# Redesigning a minibinder against mycobacteriophage D29 Gp61

The surface that the binder covers on Gp61 of mycobacteriophage D29 consists of helices and neighbouring loops, which display aromatic rings, histidines and lysines. Nothing here was measured: the structures and outcomes alike are computed predictions.

Target sequence: MNRVAVIGNTNWQNKRKVQETLQMLKKKFGEELIVVGAGGNEGANSMVRKYALEFAIQYEEYNPSFSGYNMYSAMPESYYGKSYHFSQLHHRMKLIAERCDYMMILTNEMQLDPVLQTAWTKTKKLNKPVVILG

Starting binder, 85 residues: MTKEEKMLREIISELKTLKEKLKNGGDFEEIDKSVADSAYKSYDFDDDEFDEIEVEDDEDLIKRIDIAIDYLKKEVKKELEKAEQ

Predicted starting complex, target first:
Amino acid sequence: MNRVAVIGNTNWQNKRKVQETLQMLKKKFGEELIVVGAGGNEGANSMVRKYALEFAIQYEEYNPSFSGYNMYSAMPESYYGKSYHFSQLHHRMKLIAERCDYMMILTNEMQLDPVLQTAWTKTKKLNKPVVILG
Amino acid sequence: MTKEEKMLREIISELKTLKEKLKNGGDFEEIDKSVADSAYKSYDFDDDEFDEIEVEDDEDLIKRIDIAIDYLKKEVKKELEKAEQ
């Protein structure tokens, strides 16, 4: 199996680029492809989930952890998006970097936001290929 | 000093500044976000207590900041030992 992480920023709007990226990966790896996503309801990560499922690509998702902080809270979904989960946004990216074989980062900004920077840095340290698409 | 040591010391300085900002009435949510962003600038940052602590008030956030600072001080010590070799 080939695990390709495809992640990006929350302000990403170019859905066609996400579709083309996933279709290229499907053509390249076929049934051995697993796309690893970061989850969420906005931007590139949401589009990756949507189109991986639409294209029948095997998909794993790493959401911010609920093990400590979130698992003991029976809060509404809107609460889980609050500031008290910021470290889990970074921790999830570390897990993705450890899980994947390759990483692709979708951003239209010259500088990676801090959470994507965590993903890029960890993946590079693990000597895994990472590319930035924009 | 090495590039790595300089980076770690700058992160520690940022965290100390955030702690003082919190004590002086700074915005809780903004500071919580900045603490996570700063700590994870270190490649090797990996502290389960930092990630799992329930942050309900200023004292919890101060504890999280102190955990990050203590972690990074150990990393600075490691960098100093490498430079002696």
């Amino acid at each position: 199996m080939n695990r390709v992480a495809v992640i990006g920023n929350t302000n990403w709007q170019n859905k066609r680029k996400v579709q083309e990226t996933l279709q290229m990966l499907k053509k390249k790896f076929g049934e051995e492809l697993i796309v690893v996503g970061a989850g969420g309801n906005e931007g590139a990560n949401s589009m990756v989930r949507k189109y991986a499922l639409e294209f029948a690509i095997q998909y794993e998702e790493y959401n911010p952890s609920f093990s400590g902080y979130n698992m003991y809270s029976a809060m509404p979904e809107s609460y889980y998006g609050k500031s008290y989960h910021f470290s889990q946004l970074h921790h999830r990216m570390k897990l993705i970097a450890e899980r994947c074989d390759y990483m692709m980062i979708l951003t239209n900004e010259m500088q990676l936001d801090p959470v994507l920077q965590t993903a890029w840095t960890k993946t590079k340290k693990l000597n895994k290929p990472v590319v930035i698409l924009g | 000093m090495t590039k790595e040591e300089k980076m770690l010391r700058e992160i520690i300085s940022e965290l100390k500044t955030l702690k003082e900002k919190l004590k002086n009435g700074g915005d809780f949510e903004e500071i919580d976000k900045s603490v996570a962003d700063s700590a994870y600038k270190s490649y090797d940052f990996d502290d389960d207590e930092f990630d799992e602590i329930e942050v309900e008030d200023d004292e919890d956030l101060i504890k999280r900041i102190d955990i990050a600072i203590d972690y990074l001080k150990k990393e600075v010590k490691k960098e100093l030992e490498k430079a002696e070799q």

Each mutant is compared with its parent, the best design so far. All residues discussed with numbers up to 64 belong to the binder, and those from 68 upward to the target.

## Mutant 1: E29R/F45N/E52R/E54K

Binder E29 rests on target F86 and E54 on Y69, while F45 and E52 graze K94 and Q88. Compared with the parent, the mutant shows a large predicted loss of affinity. No reliable pose emerges. Three acid-to-base reversals may suit this lysine-bearing surface poorly.

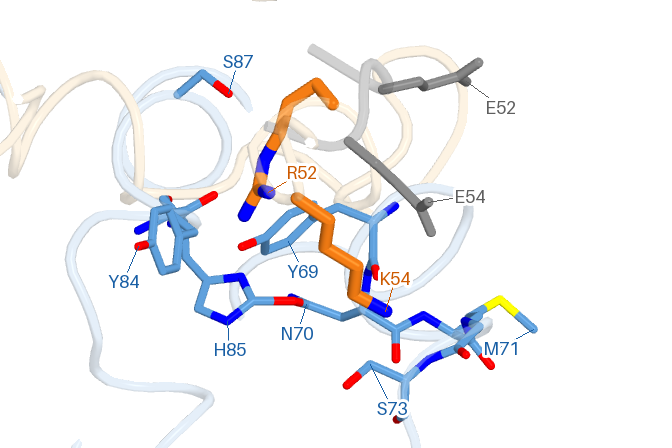
E54K and E52R are overlaid on the parent's pose near Y69 and H85, with old side chains gray, new ones orange and target residues blue. Each close-up shows one of several predicted models, with close polar atoms joined by dashes; the discussion ignores those that don't recur across predictions.

## Mutant 2: A36N/D37H/Y43Q/I53W

A36 lies against target F86 and S87, D37 hydrogen-bonds to H90, Y43 contacts T121, K122 and K125, and I53 has no steady partner. The computed verdict is strongly detrimental. The binder finds no convincing placement, perhaps because the central contacts of helix 2 are disturbed.

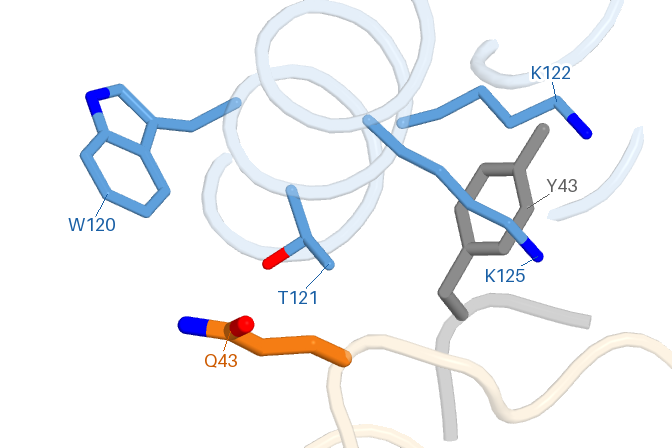
Y43Q is shown with target W120, T121, K122 and K125.

## Mutant 3: D32K/A36K/Y40E

D32 and A36 sit against target F86, and Y40 against H90. Predicted binding falls sharply. Without a dependable pose, we can only infer that long, charged side chains are poor replacements for a small methyl group and an aromatic ring.

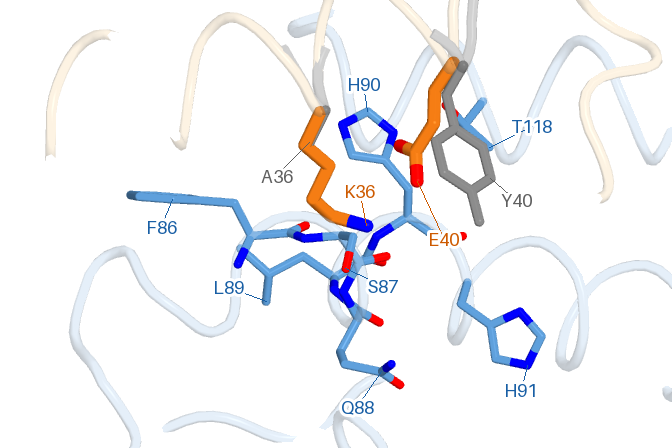
Y40E and A36K are overlaid on the parent's pose near target F86, H90 and H91.

## Mutant 4: S42D/E52N/D57N

Loop residues S42 and D57 make no steady contact, and E52 brushes target Q88. This mutant is predicted to be a much stronger binder than its parent.

The pose shifts. D42 lightly touches Q117 and T121, and neither asparagine holds a contact. Binder K41 now lies against P114 and Q117 and forms a backbone hydrogen bond with T121, while the D46–K94 salt bridge and F50–S87 packing disappear. The gain probably reflects this reseating, though no single substitution can be credited. All three are carried forward.

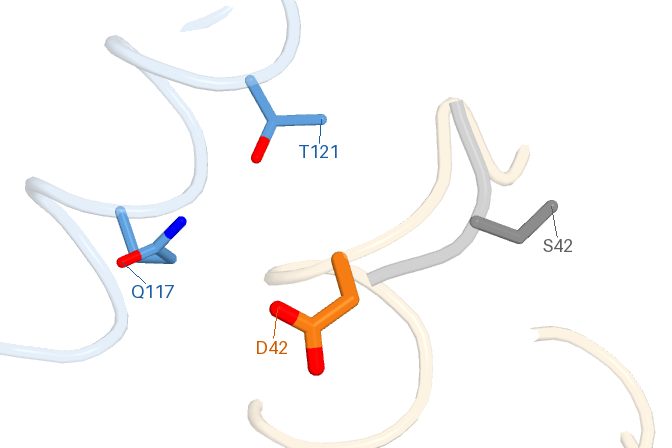
S42D is shown beside target Q117 and T121, with the old binder laid onto the new pose.

## Mutant 5: D32A/D37G/D51L

These aspartates hydrogen-bond to target S83, H90 and H91, respectively. Once they are replaced, the binder is expected to grip far more loosely. No trustworthy complex forms. None of the new side chains can hydrogen-bond, and glycine may also weaken helix 2.

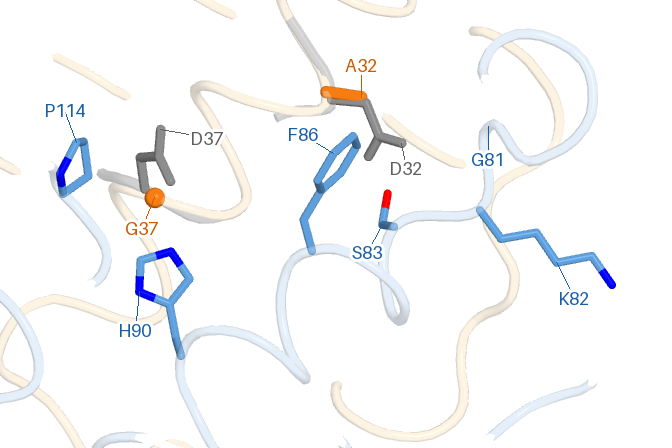
D32A and D37G are overlaid on the parent's pose near target S83, F86 and H90.

## Mutant 6: K3E/L8I/D46E/E54P

K3 and L8 in helix 1, like E54 in a loop, have no steady target contact, and D46 just reaches K94. Relative to the parent, predicted affinity increases.

E46 forms a salt bridge with K122, plausibly helped by its extra methylene, and P54 grazes Y69 and S73. Elsewhere, binder F28 meets P76, and E29 packs against Y79 and pairs with K82. E3 and I8 make no steady contact. The individual contributions are unresolved, and all four substitutions enter the new parent.

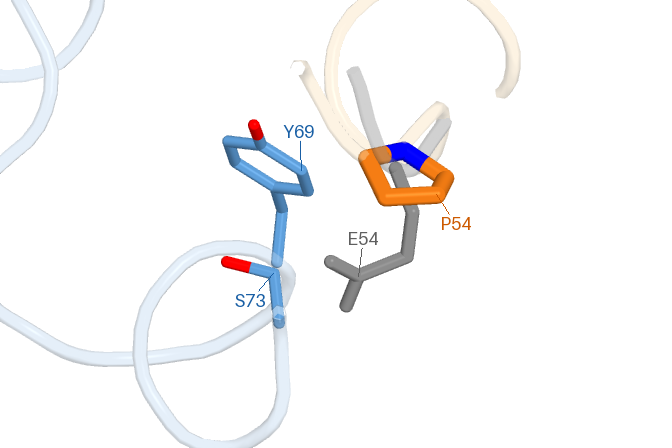
E54P is shown near target Y69 and S73, with the old binder laid onto the new pose.

## Mutant 7: Y40K/D44G/D51E/V55A

Y40 nestles among target S87, H90, H91 and K94, while D44 pairs with K94, K122 and K125. D51 hydrogen-bonds to H91, and V55 contacts Y69 and H85. The modelled effect is severely detrimental. No pose is credible, possibly because an acid is removed and a lysine added beside the target's own lysines.

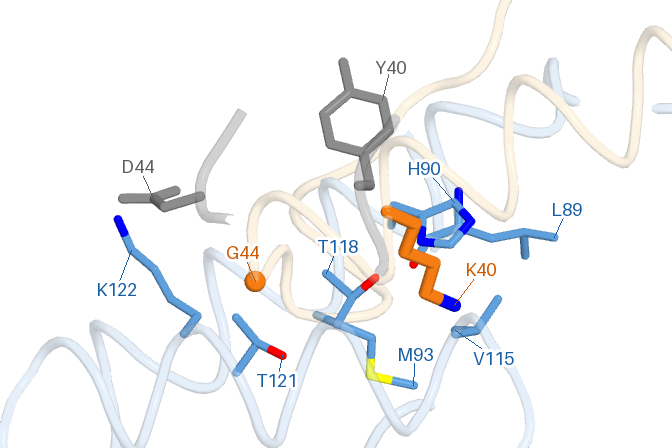
D44G and Y40K are overlaid on the parent's pose near target H90, T121 and K122.

## Mutant 8: D32K/K33Y/A36Y/K41F

D32 hydrogen-bonds to target Y79 and H85, K33 and A36 contact F86, and K41 lies along P114, Q117 and T121. Computed binding drops steeply. The placement becomes uncertain, and three new rings may simply crowd this face of helix 2.

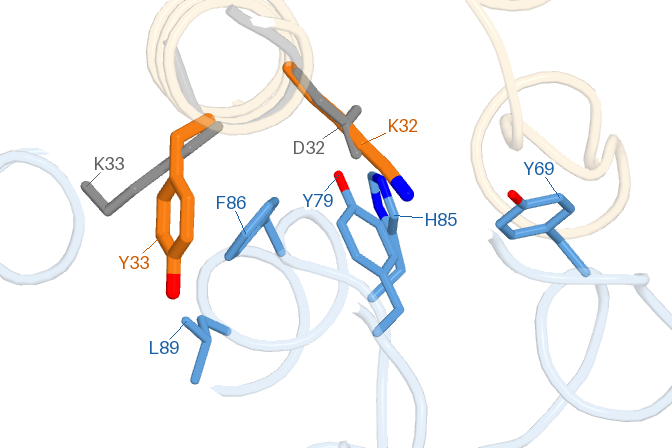
K33Y and D32K are overlaid on the parent's pose near target Y79, H85 and F86.

## Mutant 9: F28Y/D44Y/R64Q

F28 rests on target P76 and Y79, D44 bridges the three lysines, and R64 hydrogen-bonds to S87. The result is a much weaker predicted binder.

In a shifted pose, neither tyrosine keeps a steady contact, and E29 and D32 lose interactions at Y79. Q64 hydrogen-bonds to H85 and S87, and D51 pairs with K94, but these gains evidently do not compensate. A neutral ring cannot replace the charge pairing of D44, a likely part of the cost.

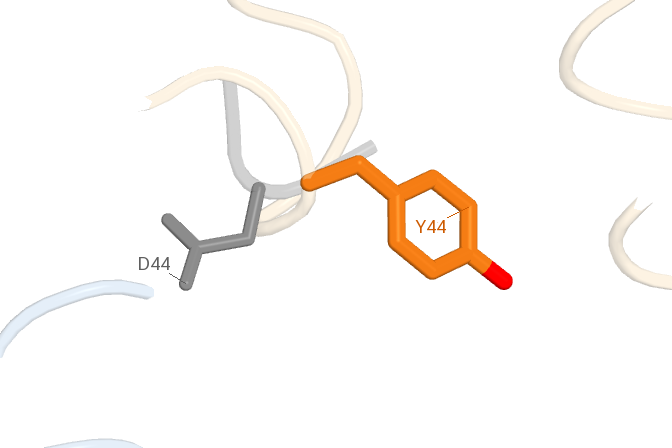
D44Y is shown with the old binder laid onto the new pose and no target residue close enough to draw.

## Mutant 10: K33F/D37I/Y40Q/D51F

K33 touches target F86, while D37, Y40 and D51 supply hydrogen bonds to H90 and H91. With these substitutions, the expected grip is far looser. No reliable pose remains, suggesting that the histidine pair tolerates losing all three partners poorly.

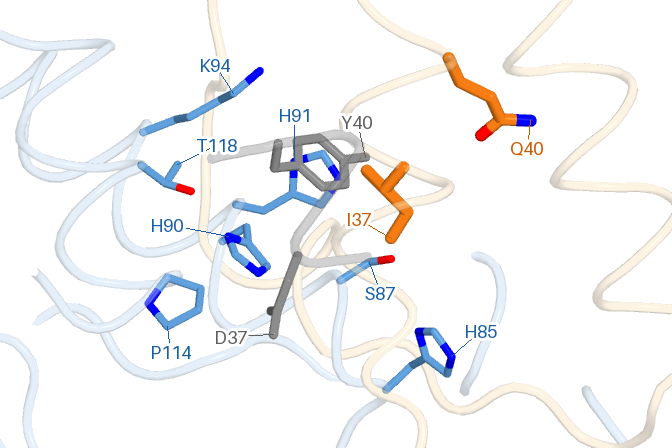
Y40Q and D37I are overlaid on the parent's pose near target H90, H91 and P114.

## Mutant 11: Y43G/F50L/D51I

Y43 and F50 only skim target T121 and S87, and D51 hydrogen-bonds to H91. Against the parent, the predicted loss of affinity is large.

The binder moves. G43 brushes the region around K122, L50 makes no steady contact, and I51 packs against H91 without hydrogen bonding. D47 gains a bond to H91, but Y40 loses that histidine and E29 leaves Y79. The original rings may have supported the binder's own shape.

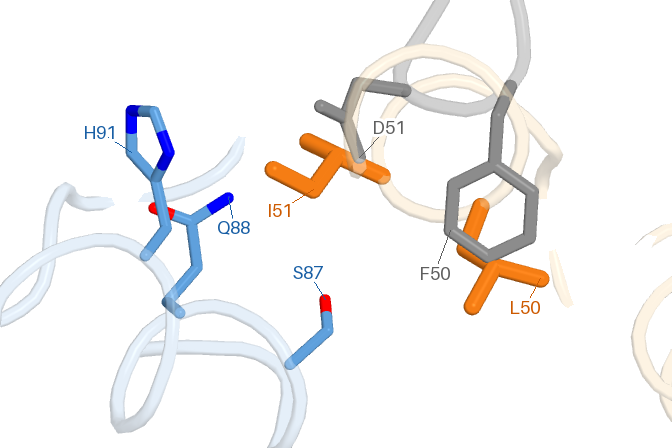
D51I and F50L are shown with target S87, Q88 and H91.

## Mutant 12: F28N/A36G/I53L/V55A

F28 covers target P76 and Y79, A36 touches F86, V55 meets Y69 and H85, and I53 has no steady partner. The prediction is strongly unfavorable. No well-defined complex results, perhaps because three packing positions lose nonpolar surface at once.

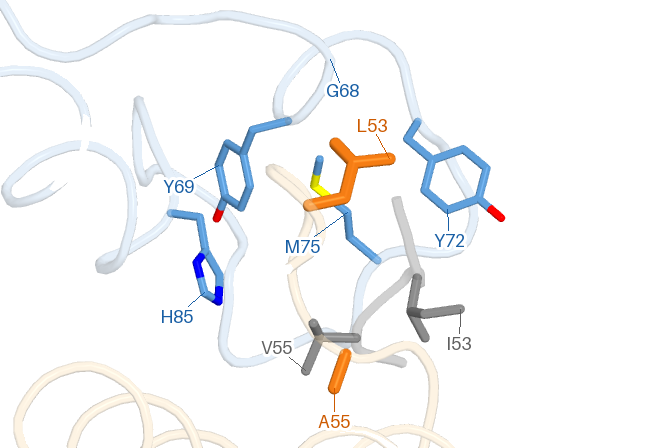
V55A and I53L are shown near target Y69, Y72 and H85.

## Mutant 13: E29L/Y40V/E46P

E29 and E46 form salt bridges with target K82 and K122, and Y40 lies against H90 and H91. Modelled binding decreases greatly. There is no dependable pose, consistent with the removal of two charge pairs and a broad ring.

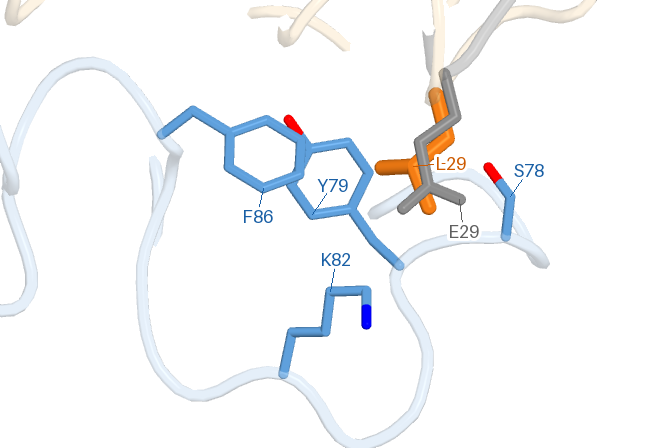
E29L is shown with target Y79, K82 and F86.

## Mutant 14: E29N/D37S/D44P

E29 pairs with target K82, D37 hydrogen-bonds to H90, and D44 engages K94, K122 and K125. This binder is predicted to be far weaker than the parent. Its placement is unresolved, and the loss of three interface carboxylates is a plausible cause.

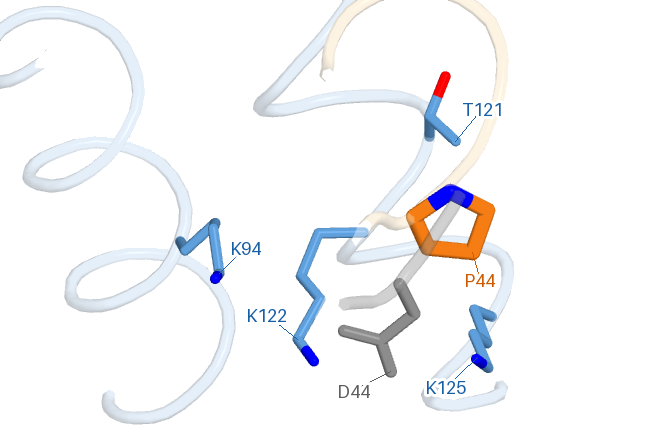
D44P is shown with target K94, T121, K122 and K125.

## Mutant 15: D51M/P54I/V55W

D51 hydrogen-bonds to target H91, P54 grazes Y69 and S73, and V55 contacts Y69 and H85. Once altered, the binder is expected to hold about as tightly as the parent.

M51 packs along S87, Q88 and H91, W55 hydrogen-bonds to H85, and I54 has no steady contact. The new interactions may offset the lost Y40–H91 and E46–K122 contacts. Aspartate is therefore not indispensable at position 51, but the parent is retained.

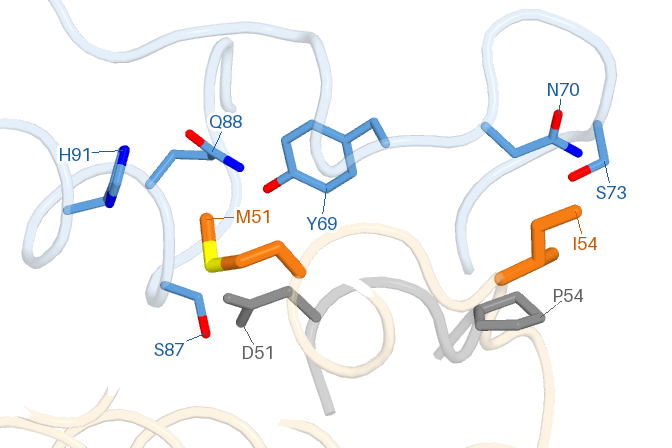
D51M and P54I are shown near target Y69, S73, Q88 and H91.

## Mutant 16: I53Q

Loop residue I53 makes no steady target contact. Compared with the parent, this mutant gains predicted affinity.

Q53 only brushes Y69, too little to explain the improvement. A polar amide may suit this loop better than a hydrophobic side chain, which would fit the poor showing of the mutants containing I53W and I53L. I53Q is carried forward.

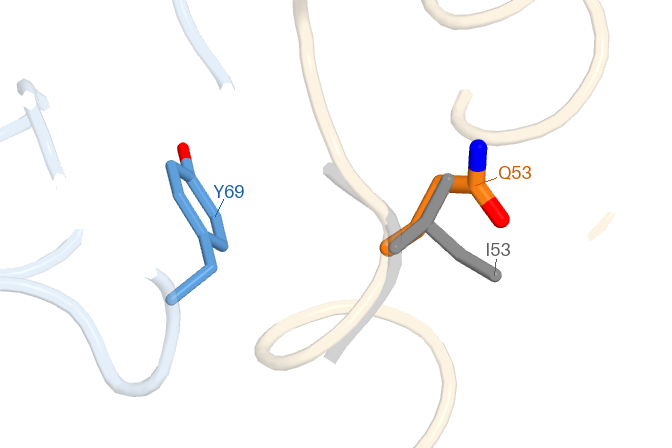
I53Q is shown beside target Y69.

## Mutant 17: E29A/A36T/K41Y

E29 contacts target Y79, K82 and F86, A36 rests on F86, and K41 runs along P114, Q117 and T121. The computed verdict is heavily detrimental. No convincing pose is found. Alanine cannot pair with K82, and branched threonine may fit poorly against F86.

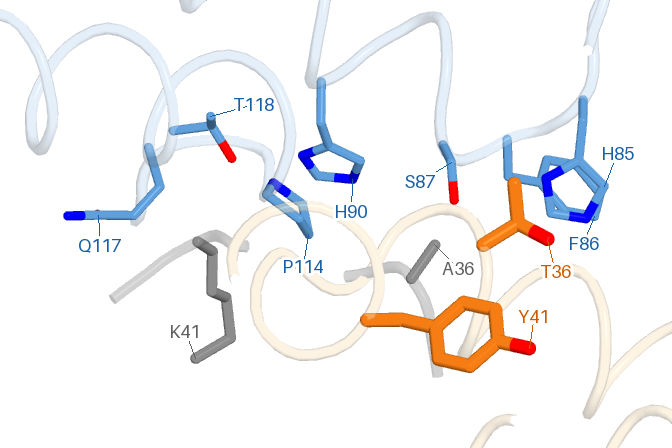
K41Y and A36T are overlaid on the parent's pose near target F86, P114 and Q117.

## Mutant 18: F45Y

F45 forms a backbone hydrogen bond with target K94. Predicted binding falls sharply, and no reliable pose survives. Tyrosine has the same backbone, so that contact does not explain the result. Its added hydroxyl may be hard to accommodate.

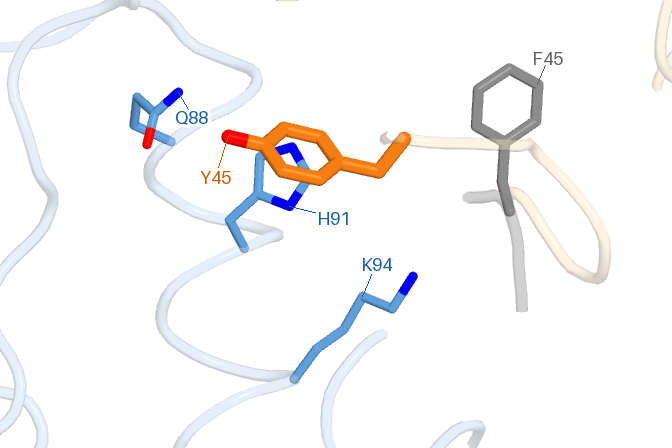
F45Y is overlaid on the parent's pose near target Q88, H91 and K94.

## Mutant 19: E46L

E46 now forms salt bridges with target K94 and K122, while lying near the like-charged E98. The leucine mutant is a far weaker predicted binder. L46 has no steady contact, so the two salt bridges appear to be worth more than relief from repulsion by E98.

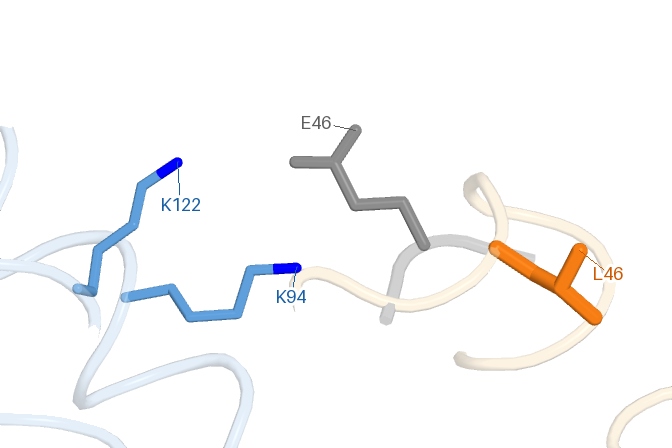
E46L is shown with target K94 and K122.

## What this target wants from a binder

The best design is mutant 16, which carries K3E/L8I/S42D/D46E/E52N/I53Q/E54P/D57N. It is predicted to bind far better than the starting design, with a confidently modelled interface.

Final binder: MTEEEKMIREIISELKTLKEKLKNGGDFEEIDKSVADSAYKDYDFEDDEFDNQPVENDEDLIKRIDIAIDYLKKEVKKELEKAEQ

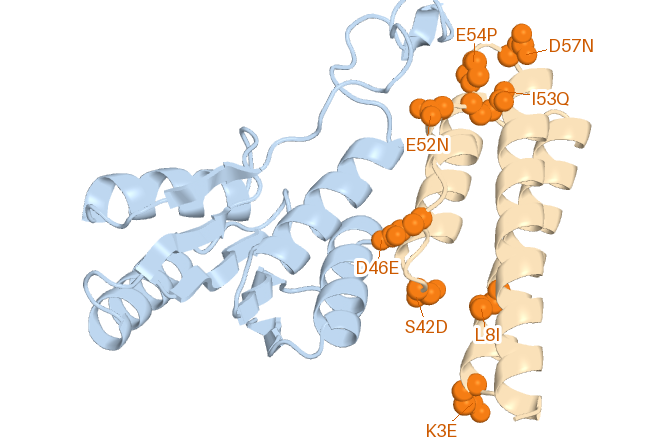
The final complex is shown with the target pale blue, the binder pale orange and side chains that differ from the start as orange spheres.

The predictions favor acidic side chains facing the target's lysines: binder D44 and E46 at the K94/K122/K125 cluster, and E29 at K82. Single substitutions most directly support keeping glutamate at 46, phenylalanine at 45 and glutamine at 53.

Along helix 2, the models favor rings at 28 and 40, against target P76/Y79 and H90/H91, and a small alanine at 36, against F86. They also favor aspartates at 32 and 37 for hydrogen bonds to Y79, H85 and H90, and lysine at 41 along P114 and Q117. These preferences are less certain because the positions were only changed in groups. Positions 51, 54 and 55 allow some latitude, accepting methionine, isoleucine and tryptophan together.

The predictions argue against neutralizing the lysine-facing acids, crowding F86, replacing Y40 or adding a hydroxyl at 45. Every predicted gain leaves the sequence of helix 2 intact and includes a substitution at a loop position with little or no previous target contact.